# Predicted effects of sequential mutations in a nanobody against an IrrE N-terminal-like domain

The target was the IrrE N-terminal-like domain-containing protein from Micrococcales, and the starting binder was a nanobody; both are numbered sequentially along the chains shown.

Target sequence: MDPELVALAEEMGWHVVYRDLGRRSGEVRSGGVIVINPRKGYLTQRMTLAHELGHVALGHDWGTRHDAAADERAADIWAAGVLIKPDDYRMAEEIVGSHPGALAKELGVTAGLVVYWQQHHQRRGTFLRVVRPAS

Starting nanobody sequence: QVQLQESGGGLVQAGGSLRLSCAASGRIGIINVMGWYRQAPGKERELVATISNSGRTNYADSVRGRFTIARDNAKNTVYLQMNSLNPEDTAVYYCNAIGYDLGADKTYAYWGQGTQVTVSS

All structures and binding changes reported here are the output of computational models; none was observed in an experiment.

1. The first variant carried N to L at position 32 and T to F at position 107. N32, in CDR1, made only slight contact with target A57, while T107, in CDR3, hydrogen-bonded to target W78 and lay against it. The short version for N32L with T107F: likely much worse binding, so the baseline was kept. L32 still grazed A57, and F107 reached both W78 and F127 of the target. However, the modelled binder shifted, and the salt bridge between binder D105 and target R124 disappeared. Losing that charge pair may have outweighed the added aromatic contact, though the two mutations cannot be separated.

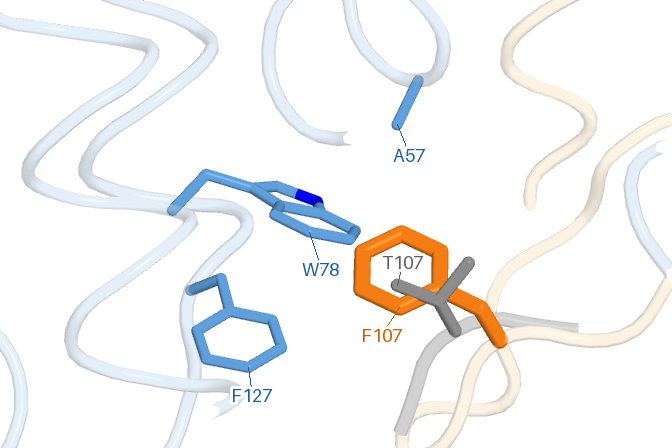
Close-up of T107F, with the old side chain in gray, the new one in orange and target residues A57, W78 and F127 in blue. Each close-up shows one of several predicted models, with close polar atoms joined by dashes; the discussion ignores those that don't recur across predictions.

2. The next variant combined N to Y at position 32 with T to E at position 107. The baseline contacts were unchanged: N32 lightly touched target A57, and T107 hydrogen-bonded to target W78 and rested on it. The likely effect of N32Y with T107E was that binding got much weaker, and the baseline stood. The model gave no reliable placement for the variant, so its new contacts cannot be described. One plausible factor is that the negative charge of E107 suited the aromatic surface of W78 poorly.

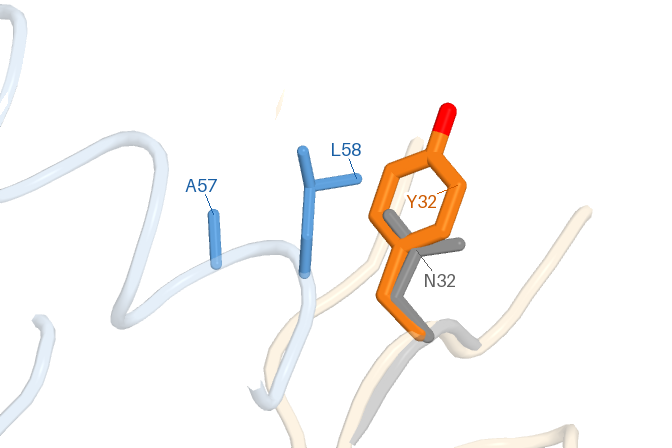
Close-up of N32Y laid onto the earlier design's pose, with target residues A57 and L58.

3. This variant carried S to R at position 52, in CDR2, and L to R at position 102, in CDR3. S52 sat lightly against target L58 and G59, and L102 came just within reach of target R124. The variant was predicted to bind the target far less tightly than the baseline, which was retained. No dependable complex was modelled. L102R would have brought a positive charge towards the positively charged R124, a possible source of repulsion, but the effect of S52R was not isolated.

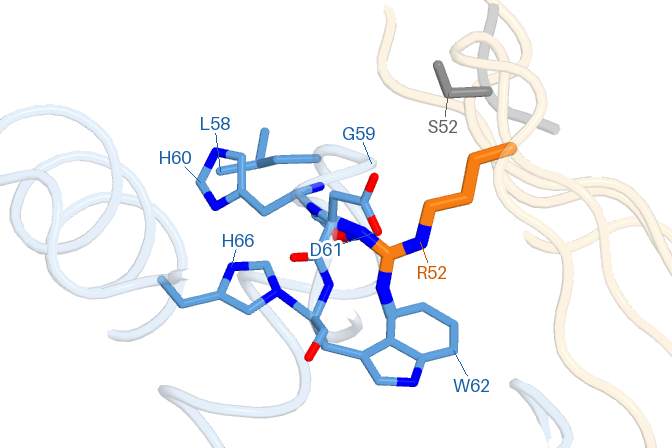
Close-up of S52R, with target residues L58, G59, H60, D61, W62 and H66.

4. Here N to F at position 58 was paired with Y to H at position 100. The N58 side chain, in CDR2, hydrogen-bonded to the backbone of target H60 and W62 and lay against D61 and W62. Y100, in CDR3, hydrogen-bonded to target R124 and covered part of it. The short version for N58F with Y100H: likely much worse binding, and neither mutation was carried forward. The variant's pose was too uncertain to assign contacts. F58 cannot form side-chain hydrogen bonds, so losing the two made by N58 is a reasonable partial explanation.

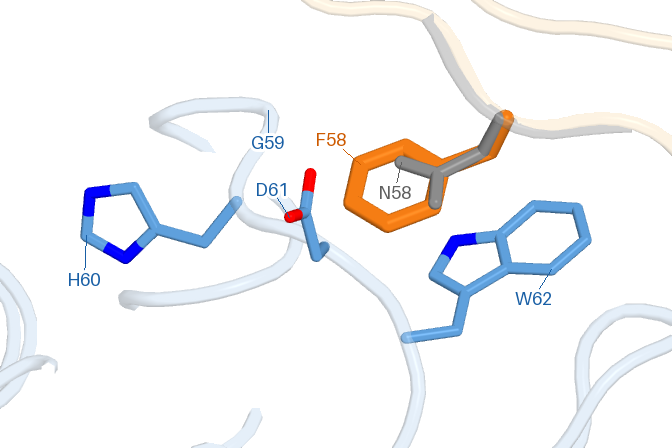
Close-up of N58F laid onto the earlier design's pose, with target residues G59, H60, D61 and W62.

5. The variant combined N to D at position 53, in CDR2, with Y to A at position 108, in CDR3. Neither original residue held a steady contact with the target. The likely effect of N53D with Y108A was that binding got stronger, and both mutations entered the baseline. D53 came near target R132, A108 remained without contact, and the unmutated binder residue T50 now lay against target W62. Opposite charges at D53 and R132 may have helped, but the contact was slight and the contribution of Y108A is unknown.

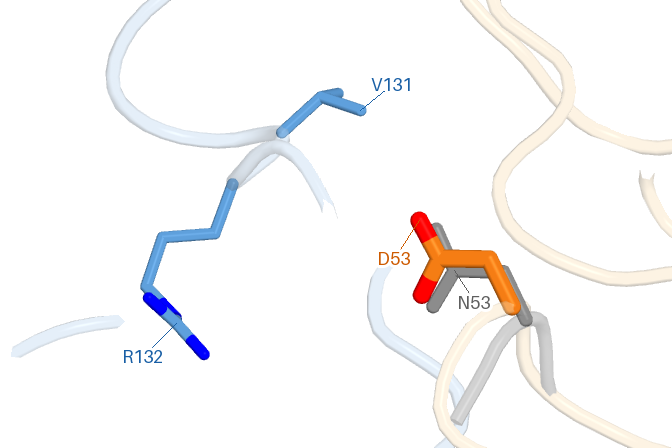
Close-up of N53D, with target residues V131 and R132.

6. N to F at position 58 was tested again, now with Y to F at position 100. N58 still hydrogen-bonded through its side chain to the backbone of target H60 and W62, whereas Y100 now contacted target F127 instead of R124. This variant was predicted to bind the target far less tightly than the baseline, so N58 and Y100 remained. Once more, no trustworthy pose was obtained. The loss of hydrogen bonding at position 58 again fits the result, although Y100F also removed a hydroxyl group and cannot be excluded as a cause.

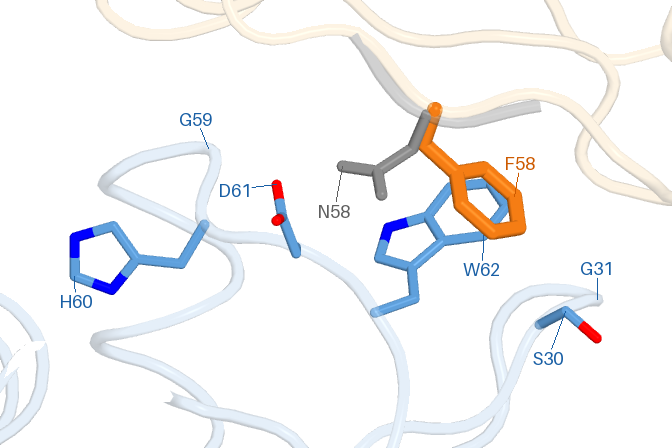
Close-up of N58F laid onto the earlier design's pose, with target residues S30, G31, G59, H60, D61 and W62.

7. Two neighbouring CDR3 residues were changed: K to R at position 106 and T to W at position 107. K106 had no steady target contact, and T107 touched only target W78. The short version for K106R with T107W: likely better binding, and both mutations joined the baseline. R106 formed a salt bridge with target E11, while W107 spread over target A57, W78, F127 and V131. The backbone of binder A109 also hydrogen-bonded to E11. The new charge pair and the larger aromatic surface both plausibly contributed, in proportions this variant does not reveal.

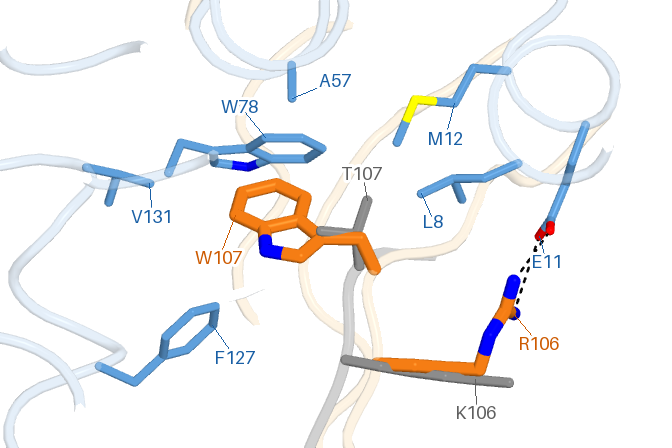
Close-up of T107W and K106R, with target residues L8, E11, M12, A57, W78, F127 and V131.

8. This variant carried Y to F at position 59, in CDR2, and D to S at position 105, in CDR3. Y59 just reached target W62, and D105 no longer contacted the target in this baseline. The likely effect of Y59F with D105S was that binding got weaker, and the baseline was unchanged. Neither new residue held a steady contact, and the binder shifted. N32 gained a hydrogen bond to target W78 and V33 gained contacts with A57, but the side chain of Y37 lost its hydrogen bonds to the backbone of M12 and G13. That loss may explain the decline; why the binder shifted is unclear.

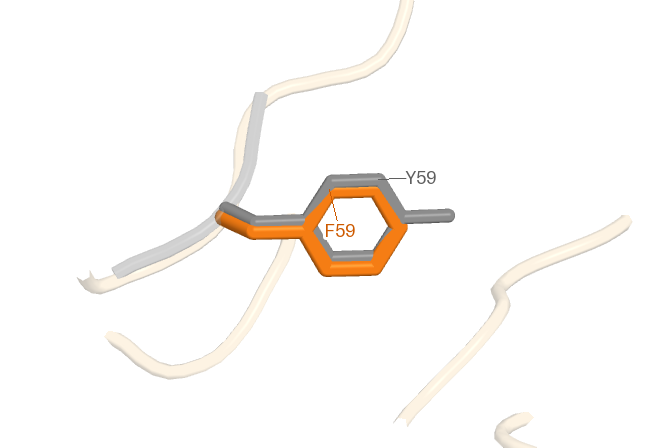
Close-up of Y59F with the old binder laid onto the new pose; no target residue is close enough to be drawn.

9. R to Q at position 56 was combined with W to Y at position 107. R56, in CDR2, lay against target H60 and formed salt bridges with D61 and D71, while W107 covered A57, W78, F127 and V131. The R56Q and W107Y variant was predicted to bind the target less tightly than the baseline, which was kept. The modelled binding pose changed: Q56 made only slight contact with H60 and A74, and Y107 moved to G81 and V82. Q56 is uncharged and could not replace the salt bridges, a likely part of the loss, although W107Y changed at the same time.

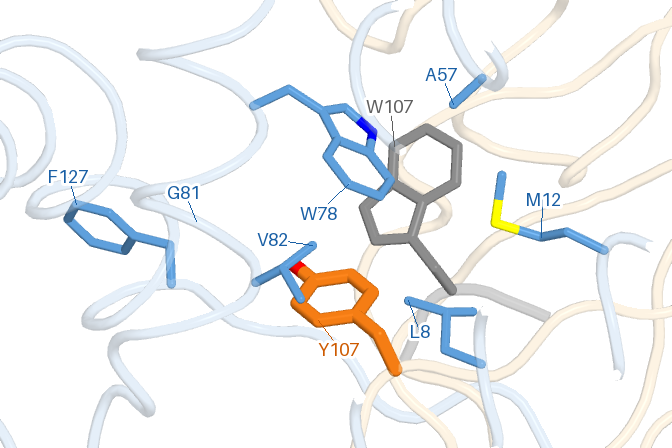
Close-up of W107Y, with target residues L8, M12, A57, W78, G81, V82 and F127.

10. The variant paired N to Y at position 32 with D to S at position 53. N32 lightly touched target A57, L58 and V131, and D53 formed a salt bridge with target R132. The short version for N32Y with D53S: likely no change, and the baseline was not replaced. Y32 reached L58, V131, R132 and P133 and hydrogen-bonded to the backbone of L128, while S53 rested on P133. The added contacts of Y32 may have offset the lost charge pair, but the combined result cannot confirm this.

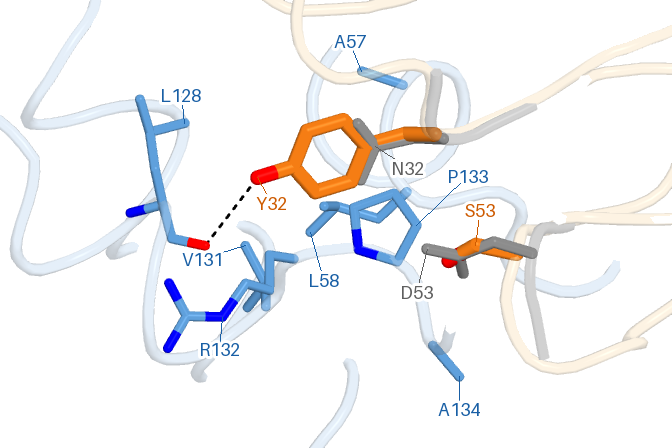
Close-up of N32Y and D53S, with target residues A57, L58, L128, V131, R132, P133 and A134.

11. I to T at position 28, in CDR1, was joined with T to H at position 57, in CDR2. I28 had no steady target contact, and T57 only grazed target D61. The likely effect of I28T with T57H was that binding got stronger, and both mutations were carried forward. T28 remained clear of the target, and H57 touched D61 as lightly as T57 had. The contacts therefore do not explain the improvement.

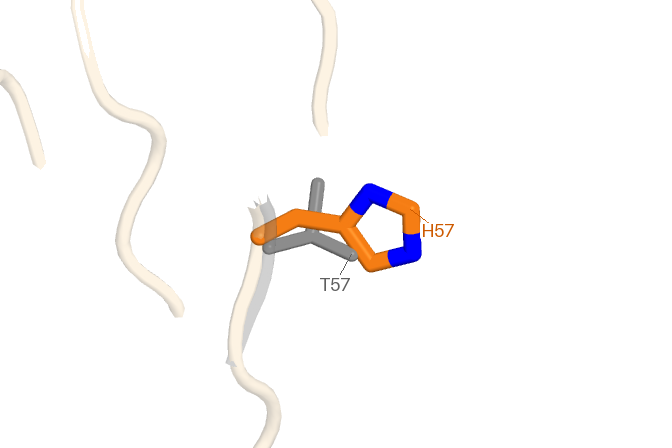
Close-up of T57H; no target residue is close enough to be drawn.

12. This variant changed D to S at position 53 and R to G at position 106. In the current baseline D53 made no steady target contact, whereas R106 formed a salt bridge with target E11. The variant was predicted to bind the target far less tightly than the baseline, so D53 and R106 stayed. S53 was also without contact, and G106 only brushed F127. The binder shifted, bringing binder R45 close to target R132 and costing Y37 and N96 hydrogen bonds to the target backbone. Loss of the R106 charge pair is a likely contributor, since G106 has no side chain to replace it.

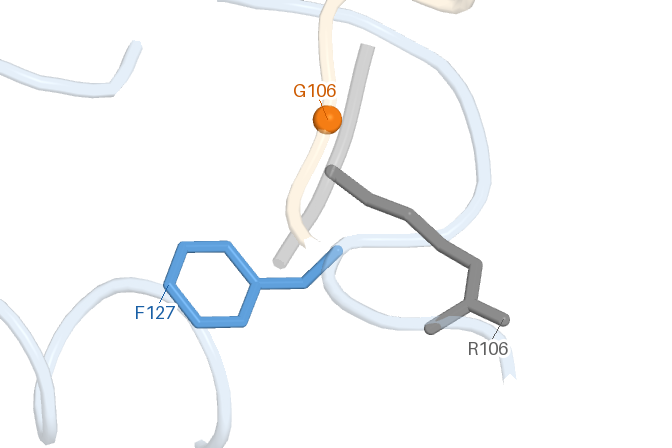
Close-up of R106G with the old binder laid onto the new pose, with target residue F127.

13. N to R at position 58 was combined with A to K at position 109, in CDR3. The N58 side chain hydrogen-bonded to the backbone of target H60 and W62; the backbone of A109 hydrogen-bonded to target E11, and its small side chain lay against E11 and M12. The short version for N58R with A109K: likely much worse binding, and the baseline was retained. No reliable pose was available. Both replacements were much larger and positively charged, so crowding at these close contacts is plausible, but neither was tested alone.

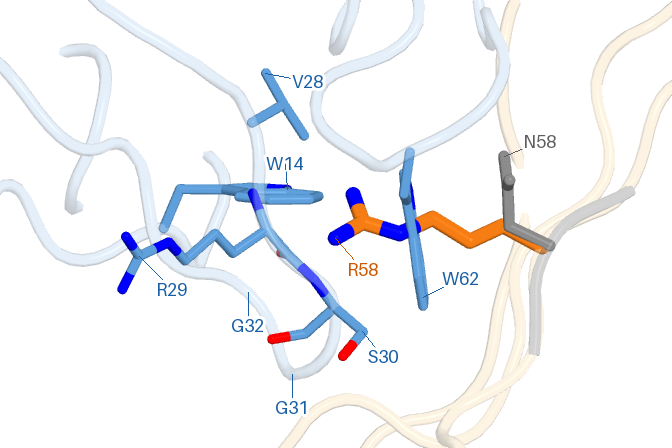
Close-up of N58R laid onto the earlier design's pose, with target residues W14, V28, R29, S30, G31, G32 and W62.

14. The variant carried G to E at position 29, in CDR1, and R to A at position 106. G29 had no steady target contact, while R106 held its salt bridge with target E11. The likely effect of G29E with R106A was that binding got much weaker, and neither mutation was kept. E29 and A106 both lacked steady contacts. The binder shifted, and hydrogen bonds from Y37, N96 and the backbone of A109 to the target were lost. As with G106, the uncharged A106 could not pair with E11, which probably contributed.

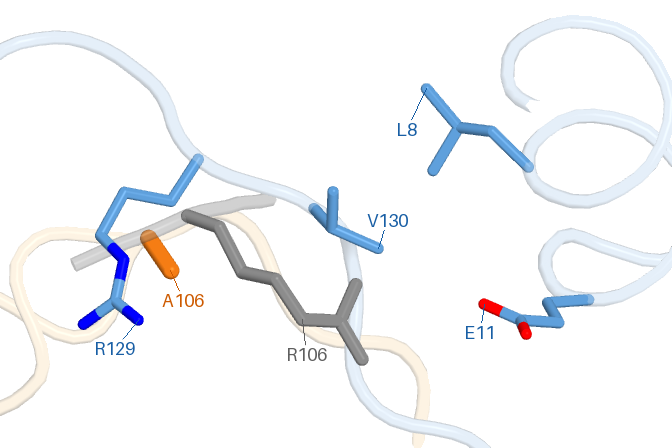
Close-up of R106A, with target residues L8, E11, R129 and V130.

15. The last variant combined I to L at position 31, in CDR1, with H to T at position 57. I31 had no steady target contact, and H57 only skimmed target D61. This variant was predicted to bind the target about as tightly as the baseline, so I31 and H57 remained. L31 stayed out of contact and T57 touched D61 just as lightly. Similar contacts fit the similar prediction and suggest that H57 added little, unless I31L masked an effect.

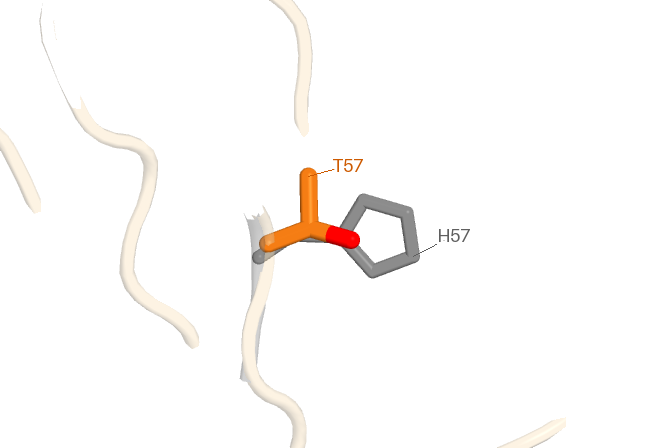
Close-up of H57T; no target residue is close enough to be drawn.

The overall best design was therefore the baseline formed at the eleventh variant, carrying I28T, N53D, T57H, K106R, T107W and Y108A. It was predicted to bind far better than the starting nanobody.

Final nanobody sequence: QVQLQESGGGLVQAGGSLRLSCAASGRTGIINVMGWYRQAPGKERELVATISDSGRHNYADSVRGRFTIARDNAKNTVYLQMNSLNPEDTAVYYCNAIGYDLGADRWAAYWGQGTQVTVSS

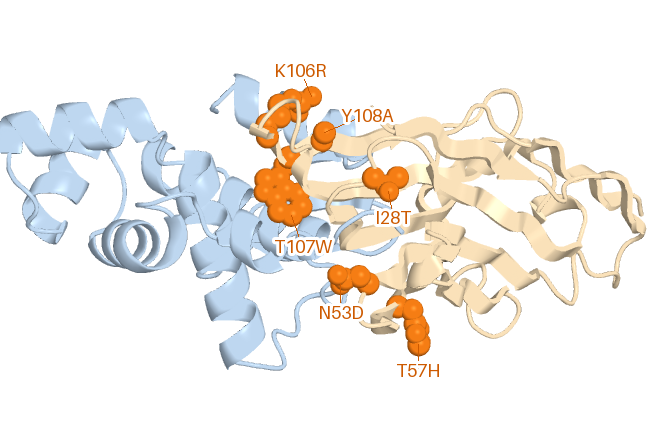
The whole final complex, with the target in pale blue, the binder in pale orange and the side chains that differ from the start as orange spheres.

The predictions favor a binder that combines polar anchoring, matched charges and a broad aromatic contact. At position 58, N is favored for its side-chain hydrogen bonds to the backbone of target H60 and W62; F and R both accompanied large predicted losses. At position 56, R suits the acidic D61 and D71, and Q appeared only in a weaker variant. At position 106, R pairs with E11, and both variants that removed it were much weaker. W is the best-supported choice at position 107, beside A57 and W78, but F, Y and E each appeared in weaker variants, so aromaticity alone is not a sufficient rule. Small A109 fits near E11 and M12, where K is a doubtful choice. Y100, now against F127, is best kept, although H and F were tested only alongside N58F. Y37, L47, N96, I98 and W111 complete the modelled interface and are sensible to preserve, though none was mutated. An acid at position 53 is optional on this evidence, and position 57 appears tolerant. The main things to avoid are losing the polar contacts at 58, giving up the charge pairs at 56 and 106, and placing extra positive charge near R124.